The binder covers a surface of a glutaredoxin domain-containing protein from an unclassified Corynebacterium, where a strand runs beside a helix. Aromatic and aliphatic side chains lie between the two, and charged ones, including several arginines, line the rim. The binder is a nanobody, numbered sequentially along its chain, as is the target. All structures and outcomes here are computed predictions, and none has been tested by experiment.

Target sequence: MTYHATVYSAPGCQRCRITALQLQKMGVDTTTVQIADHPDKAADMRARGELTLPLVEVSDEDGERFRWTDMRKDNLDALKALVNT

Starting nanobody: QVQLQESGGGLVQAGGSLRLSCAASGGTFDIDSMAWFRQAPGKAREFAAGINWDDGSTDYEDSVKGRFTISRDNAKNTMYLQMNSLKPEDTAVYYCAASFMQLYGKFDHEALYKYWGKGTQVTVSS

In silico complex, binder last:
């Protein structure tokens, strides 16, 4: 199974940079984009009460599979374990 | 800090029904998805059913589809598994599991779940 991650970021977001680097390091094809270019995603985060970037969306050939916000080491560890199986 | 407590297991004859419950408690609740896994004697633990907190979507292992229904009561932080038309092959320890990711149709990987209950025994006699 091949996964692709989109990391929605903003200028100066260190949590976003670290998250993207960790995804790349585990071998997940990773794209970083600016949340300002995706107002639908920003609105979705606000509607969910999610106040902290990054927004991370992980997809495979069948669509979106995993989603979270903020820097979450626990979720990065879980995804790393999944990818290495 | 999340604690998961299963209940509702027991002995039932083939064709019967049981309802399992999994109560979540503890500190901060970051749970975004939950699942039931089961482990039959001498076999690997396998996915049975999962549910996404965000949109309420569900997924089932093919062998239980149509017979098992997963559901959730948000006010009680409790997940349920209604098991109907039980077969001897459904005999297993059933585990509740919780993930901090929003999962969409990919509930079946144990690595995605940070917290696990102790399990409840379901025995289906022929």
């Amino acid at each position: 199974m091949t996964y692709h991650a989109t990391v929605y970021s903003a200028p100066g977001c260190q949590r976003c940079r670290i998250t993207a680097l960790q995804l790349q390091k585990m071998g997940v094809d990773t794209t970083t984009v600016q949340i300002a270019d995706h107002p639908d995603k920003a609105a979705d985060m606000r509607a969910r009460g999610e106040l902290t970037l990054p927004l991370v969306e992980v997809s495979d050939e069948d669509g979106e599979r995993f989603r979270w916000t903020d820097m979450r080491k626990d979720n990065l560890d879980a995804l790393k374990a999944l990818v290495n199986t | 800090q999340v604690q998961l407590q299963e209940s509702g297991g027991g002995l039932v004859q083939a064709g019967g029904s049981l309802r399992l419950s999994c109560a979540a408690s503890g500190g901060t609740f970051d749970i975004d998805s939950m699942a039931w896994f089961r482990q039959a004697p001498g076999k690997a633990r396998e996915f049975a059913a999962g549910i996404n907190w965000d949109d309420g979507s569900t997924d089932y292992e093919d062998s239980v589809k149509g017979r098992f229904t997963i559901s959730r009561d948000n006010a009680k932080n409790t997940m349920y598994l209604q098991m109907n038309s039980l077969k001897p092959e459904d005999t297993a320890v059933y585990y509740c599991a919780a993930s901090f990711m929003q999962l969409y149709g990919k509930f079946d990987h144990e690595a995605l779940y940070k917290y696990w209950g102790k399990g409840t025994q379901v025995t289906v006699s022929s």

The nanobody's CDR3 loop, which includes positions 100 to 114, lies along target strand residues E64 to W68 and reaches the helix spanning D74 to L82. Binder D30 in CDR1 forms a salt bridge with target R72, and binder D54 in CDR2 forms one with target R48. Each trial mutates the parent sequence, meaning the best design so far, and is compared with it.

## Trial 1: F100V and Y104R

Binder F100 rests against target R72 and D74. Binder Y104 lies on target E64 and R65 and hydrogen-bonds to R65 through its backbone. With both replaced, the modelled interface deteriorates. No reliable pose emerges, and either lost ring could be responsible.

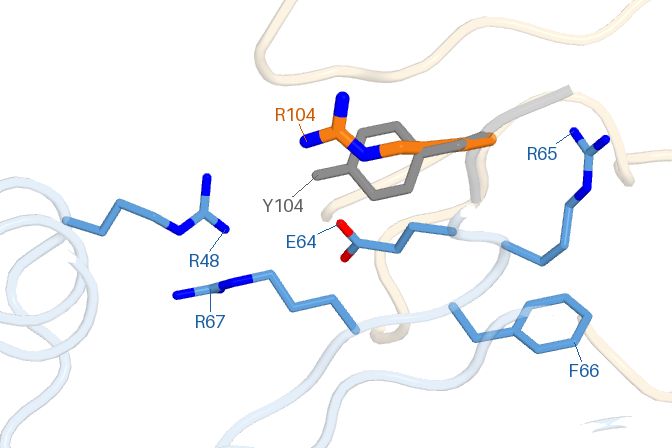
Y104R near target E64, R65 and F66, with the old side chain gray, the new one orange and target residues blue. Only one of the repeated predictions is pictured each time, with dashes for its possible hydrogen bonds; the description keeps to bonds found in a majority of the models.

## Trial 2: Y104V

This time only the tyrosine over target E64 and R65 changes. The modelled interface deteriorates sharply, and the nanobody cannot be placed with confidence. A short, branched valine probably cannot cover the strand as a ring does.

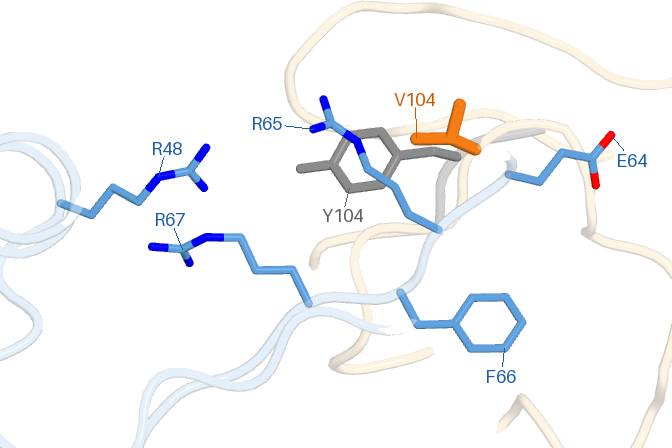
Y104V beside target E64, R65 and F66.

## Trial 3: F100E and Y104F

The ring against target R72 and D74 becomes an acid, and the tyrosine on the target strand loses its hydroxyl. The modelled interface improves greatly, and this design becomes the parent sequence.

E100 forms a salt bridge with target R72, despite the like charge of target D74 nearby. F104 keeps the backbone hydrogen bonds and extends its packing to target F66 and R67. Elsewhere, binder D32 gains a salt bridge with target R48, while binder M101 leaves target L79. Charge pairing and broader ring contact may both help, but their shares cannot be separated.

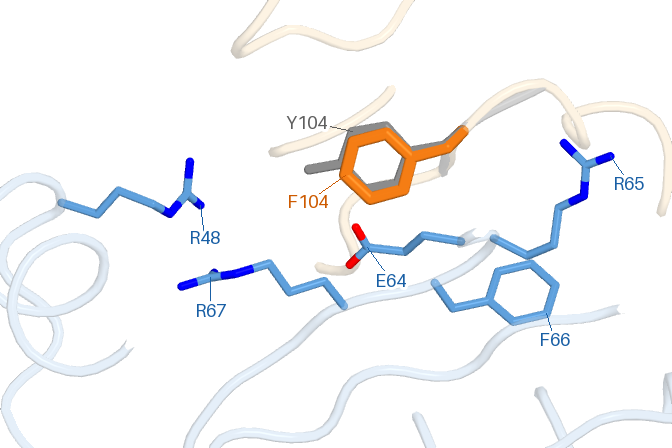
Y104F with target E64, R65, F66 and R67.

## Trial 4: E100Y and K106W

Binder E100 pairs with target R72, and binder K106 lies against target F66 and L82. Making both aromatic causes the modelled interface to deteriorate severely, leaving no dependable pose. The loss of the acid, the bulk of tryptophan, or both could explain this.

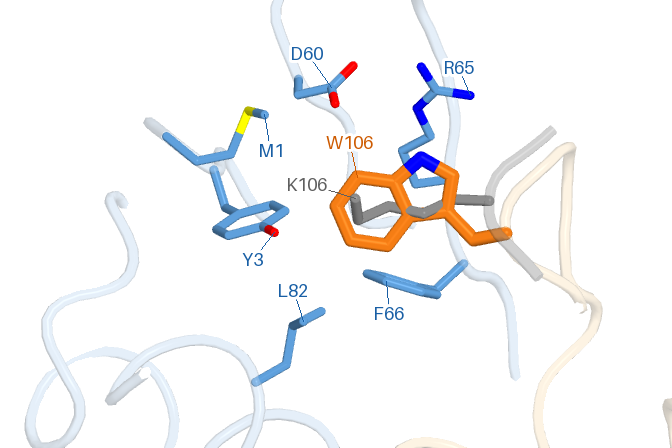
K106W among target D60, R65, F66 and L82.

## Trial 5: L103E

Binder L103 packs against target F66. With glutamate there, the modelled interface deteriorates badly. E103 still touches F66, but binder K106 loses target F66 and L82, and binder H109 loses target T85. Setting a carboxylate against a nonpolar ring probably costs hydration without offering a polar partner in return.

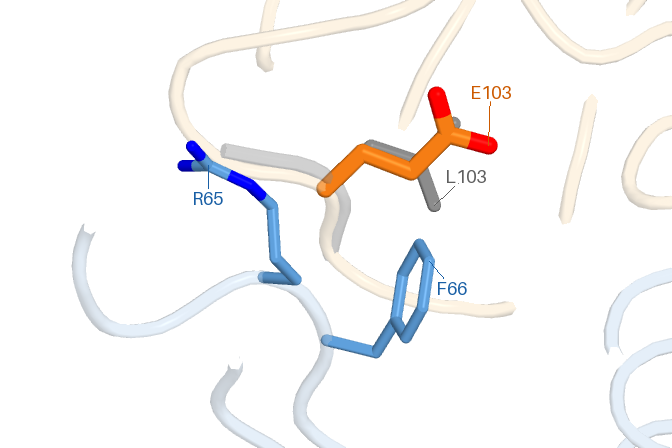
L103E next to target R65 and F66.

## Trial 6: L103I and A111V

Binder L103 sits on target F66, while binder A111 only grazes target A78 and A81. The modelled interface improves, and both mutations join the parent sequence.

I103 keeps the F66 contact, and V111 packs against target A81 and L82. Binder K106 trades its packing on target F66 and L82 for a salt bridge with target D60, and binder D54 now packs against target R48. Valine plausibly fills space beside the helix, although neither mutation is tested alone.

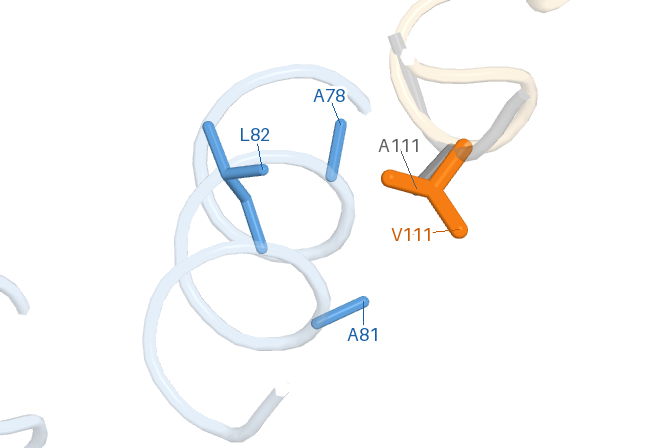
A111V facing target A78, A81 and L82.

## Trial 7: D30S

In the parent sequence, binder D30 makes only glancing contact with target R72. The modelled interface is essentially unchanged by serine, so D30 stays. S30 has no persistent target contact, which suggests that this position matters little while binder E100 engages R72.

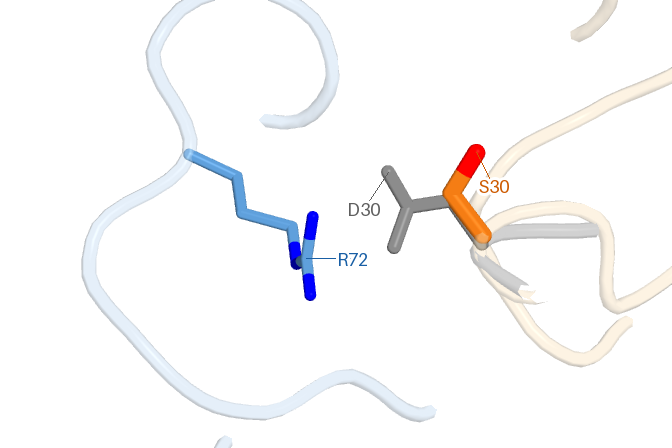
D30S near target R72.

## Trial 8: Q102W and F104M

Binder Q102 packs on target R67 and hydrogen-bonds to it, including backbone to backbone. Binder F104 covers target E64, R65 and F66. The pair of mutations makes the modelled interface deteriorate markedly.

W102 spreads across target E64 to R67 but retains only the backbone hydrogen bond. M104 keeps its backbone bonds and loses its packing. The tryptophan apparently cannot make up for what the two original side chains supply.

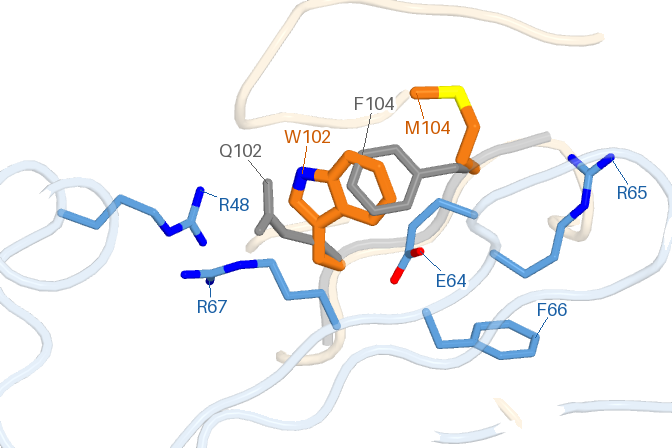
Q102W and F104M along target E64 to R67.

## Trial 9: I103Y

Tyrosine replaces the binder isoleucine that rests on target F66. The modelled interface deteriorates steeply, and no convincing pose is found. Since leucine and isoleucine both fit here, the site probably wants a compact nonpolar side chain.

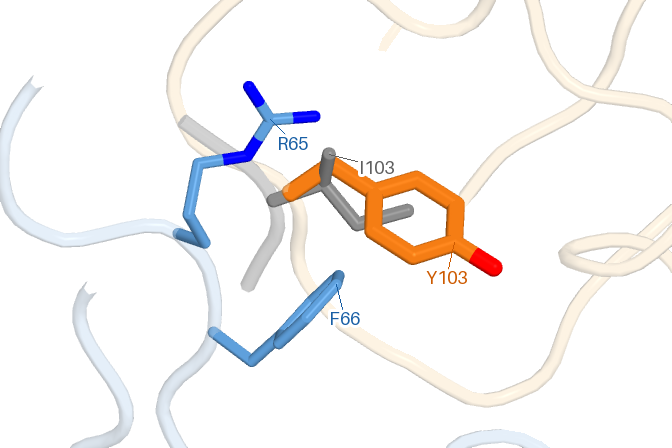
I103Y beside target R65 and F66.

## Trial 10: M101A and F104L

Binder M101 reaches target F66, W68 and N75, and binder F104 lies over target E64 to F66. A large deterioration of the modelled interface follows, with the nanobody's placement uncertain. Both mutations remove nonpolar bulk from the centre of the site, so either may be responsible.

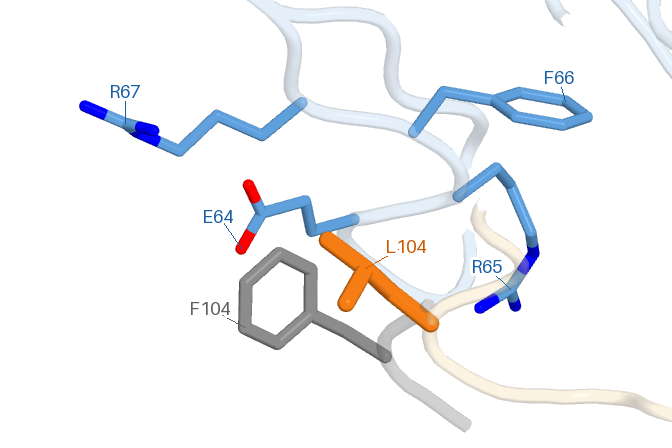
F104L against target E64 to R67.

## Trial 11: F104N

The binder ring covering target E64 to F66 gives way to a small amide. The modelled interface deteriorates greatly. N104 preserves both backbone hydrogen bonds to target R65 but packs on that residue only. Backbone pairing therefore seems insufficient without a broad side chain above it.

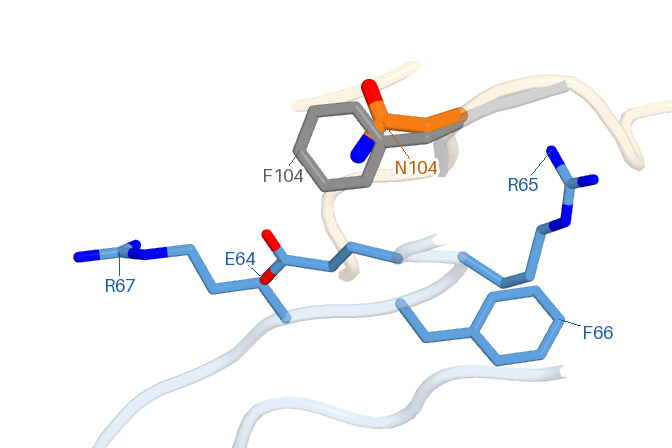
F104N with target E64 to R67.

## Trial 12: F104Y and V111K

Binder F104, on the target strand, returns to tyrosine, and binder V111, on target A81 and L82, becomes lysine. Together they make the modelled interface deteriorate substantially.

Y104 loses target F66 and one backbone hydrogen bond, while K111 touches only target A81. Binder D32 also loses its salt bridge to target R48. The hydroxyl may shift the ring, and lysine may suit the nonpolar helix face poorly, but the effects are confounded.

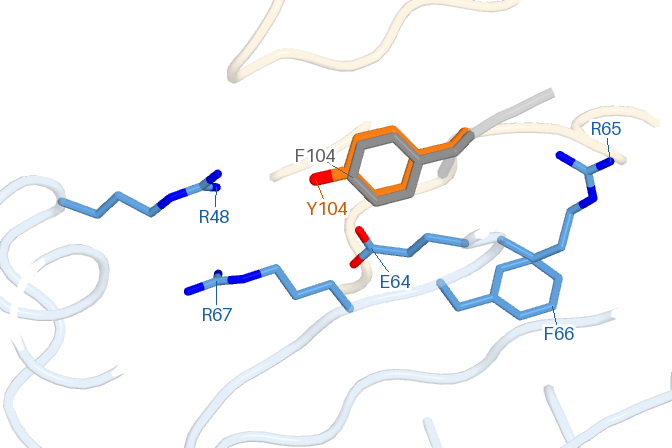
F104Y near target R48 and E64 to R67.

## Trial 13: F104E

Glutamate takes the place of the binder ring on target E64, R65 and F66. Here the modelled interface deteriorates heavily and yields no trustworthy pose. Although target arginines are close, an acid gives up the flat packing surface and may be repelled by target E64.

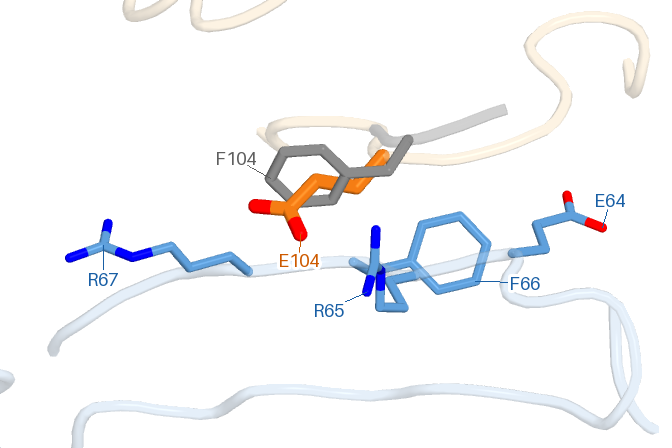
F104E beside target E64 to R67.

## Trial 14: V111I and K114Y

Binder V111 contacts target A81 and L82, and binder K114 packs on target D74 and forms a salt bridge with it. The result is a major deterioration of the modelled interface.

I111 keeps the same partners. Y114 packs on target D74 and A78 and hydrogen-bonds to the D74 backbone, but the salt bridge is gone. That loss is a plausible cause, though crowding by isoleucine cannot be excluded.

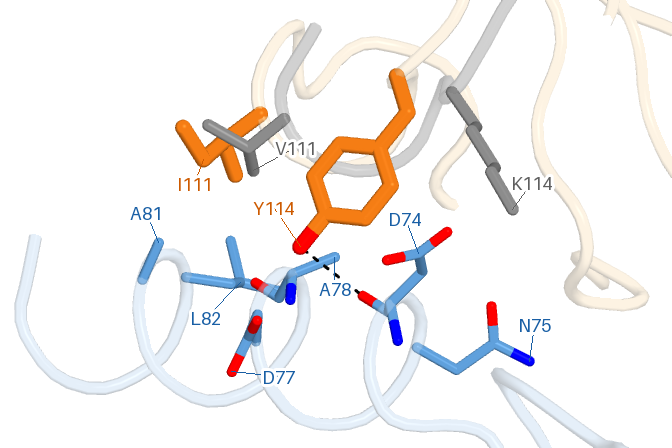
K114Y and V111I along target D74, A78, A81 and L82.

## Trial 15: K106Y

In the parent sequence, binder K106 hydrogen-bonds to target Y3, pairs with target D60 and packs on target R65. With tyrosine, the modelled interface deteriorates sharply.

Y106 touches target M1, Y3, D60, R65 and F66 and hydrogen-bonds to D60, yet binder F104 loses a backbone hydrogen bond to R65. The ring may disturb the neighbouring strand pairing, a cost that wider contact does not repay.

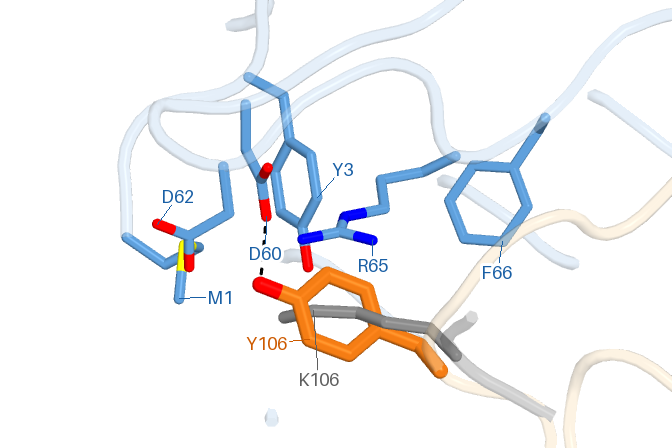
K106Y among target M1, Y3, D60, R65 and F66.

## Trial 16: M101L and F104V

Branched side chains replace binder M101, on target F66, W68 and N75, and binder F104, on the target strand. The modelled interface deteriorates severely, with no pose to rely on. Valine at 104 is already damaging alone in trial 2, so this says little about leucine at 101.

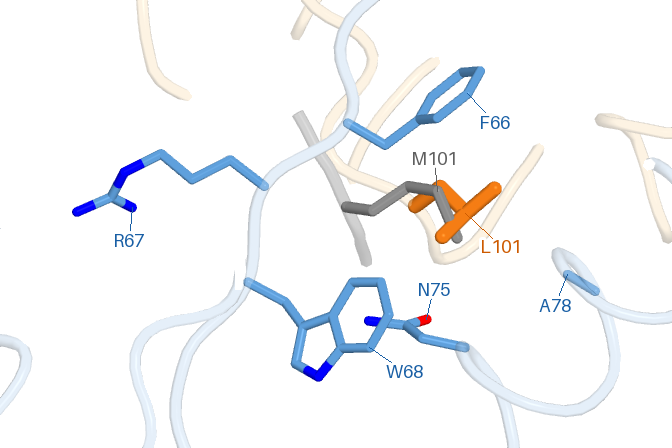
M101L near target F66, W68 and N75.

## Trial 17: L112I

Binder L112 packs against target F66. Exchanging it for its isomer improves the modelled interface, and I112 enters the parent sequence. It touches the same ring, while binder K106 loses its salt bridge with target D60. The contacts do not explain the gain; a subtly better fit is one possibility.

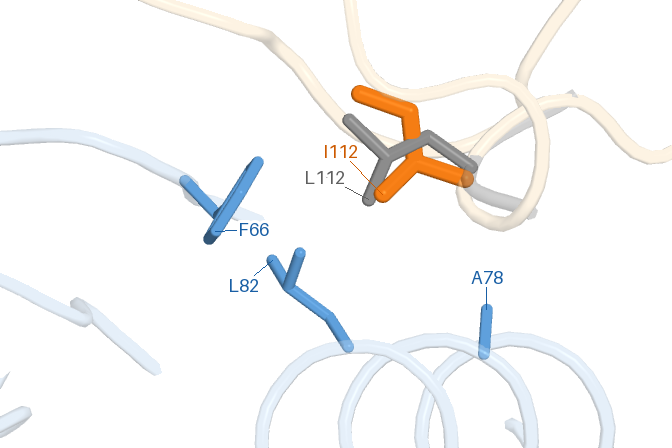
L112I with target F66, A78 and L82.

## Trial 18: F29S and E100Y

Binder F29 in CDR1 has no lasting target contact, whereas binder E100 pairs with target R72. The modelled interface deteriorates. S29 also makes no steady contact, and Y100 packs on target D74 with no salt bridge to R72. Losing that charge pair is the likelier reason, but F29 could help shape its own loop.

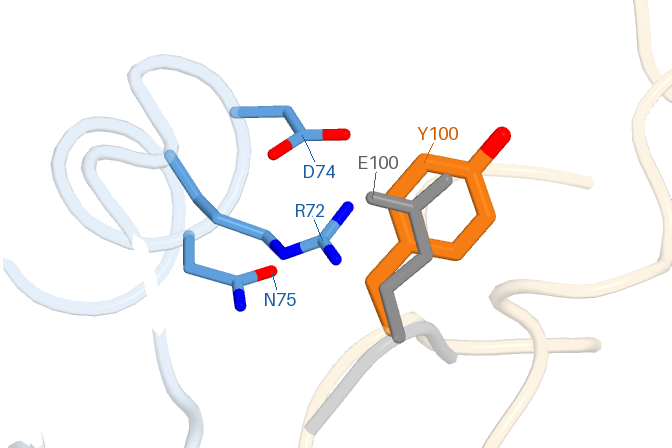
E100Y near target R72, D74 and N75.

## Trial 19: F104L

Binder F104 spans target E64 to R67 in the parent sequence. Leucine alone makes the modelled interface deteriorate greatly. L104 reaches only target E64 and R65 and loses one backbone hydrogen bond. Hydrophobicity by itself appears inadequate without the reach and flatness of the ring.

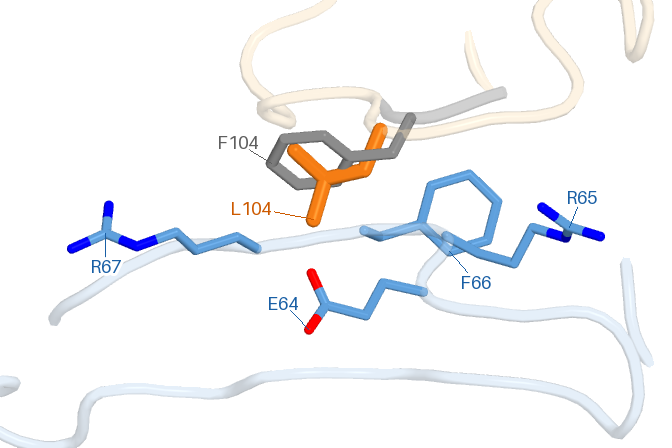
F104L alongside target E64 to R67.

## What the target wants

The best design comes from trial 17 and carries F100E, L103I, Y104F, A111V and L112I. Its modelled interface is confident and far better than that of the starting nanobody.

Final sequence: QVQLQESGGGLVQAGGSLRLSCAASGGTFDIDSMAWFRQAPGKAREFAAGINWDDGSTDYEDSVKGRFTISRDNAKNTMYLQMNSLKPEDTAVYYCAASEMQIFGKFDHEVIYKYWGKGTQVTVSS

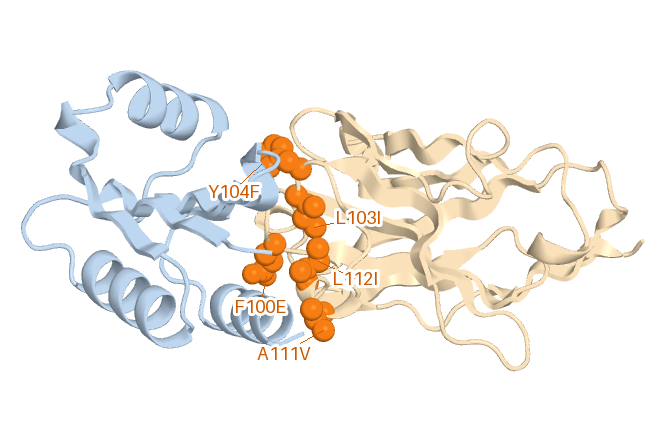
The whole final complex, with the target pale blue, the binder pale orange and side chains that differ from the start as orange spheres.

The predictions favor a CDR3 that pairs with the target strand, using the backbones of binder Q102 and F104 against target R67 and R65. Position 104 has the clearest preference, an aromatic ring, with phenylalanine in the best designs. Valine, leucine, asparagine and glutamate there each do much worse.

Around target F66, the predictions favor nonpolar side chains of moderate size: isoleucine at binder 103 and 112, with valine at 111 against target A81 and L82. Binder M101 also packs here, though it is never changed alone. Glutamate and tyrosine at 103 are to be avoided.

At the rim, the favored designs match charges, with binder E100 to target R72, binder D54 to target R48 and binder K114 to target D74, although none of these pairs is tested in isolation. Binder D30 seems dispensable, and lysine at 106 is preferred even as its partners shift. Every design that introduces a large aromatic at binder 102, 106 or 114 fares much worse, even where it touches more of the target.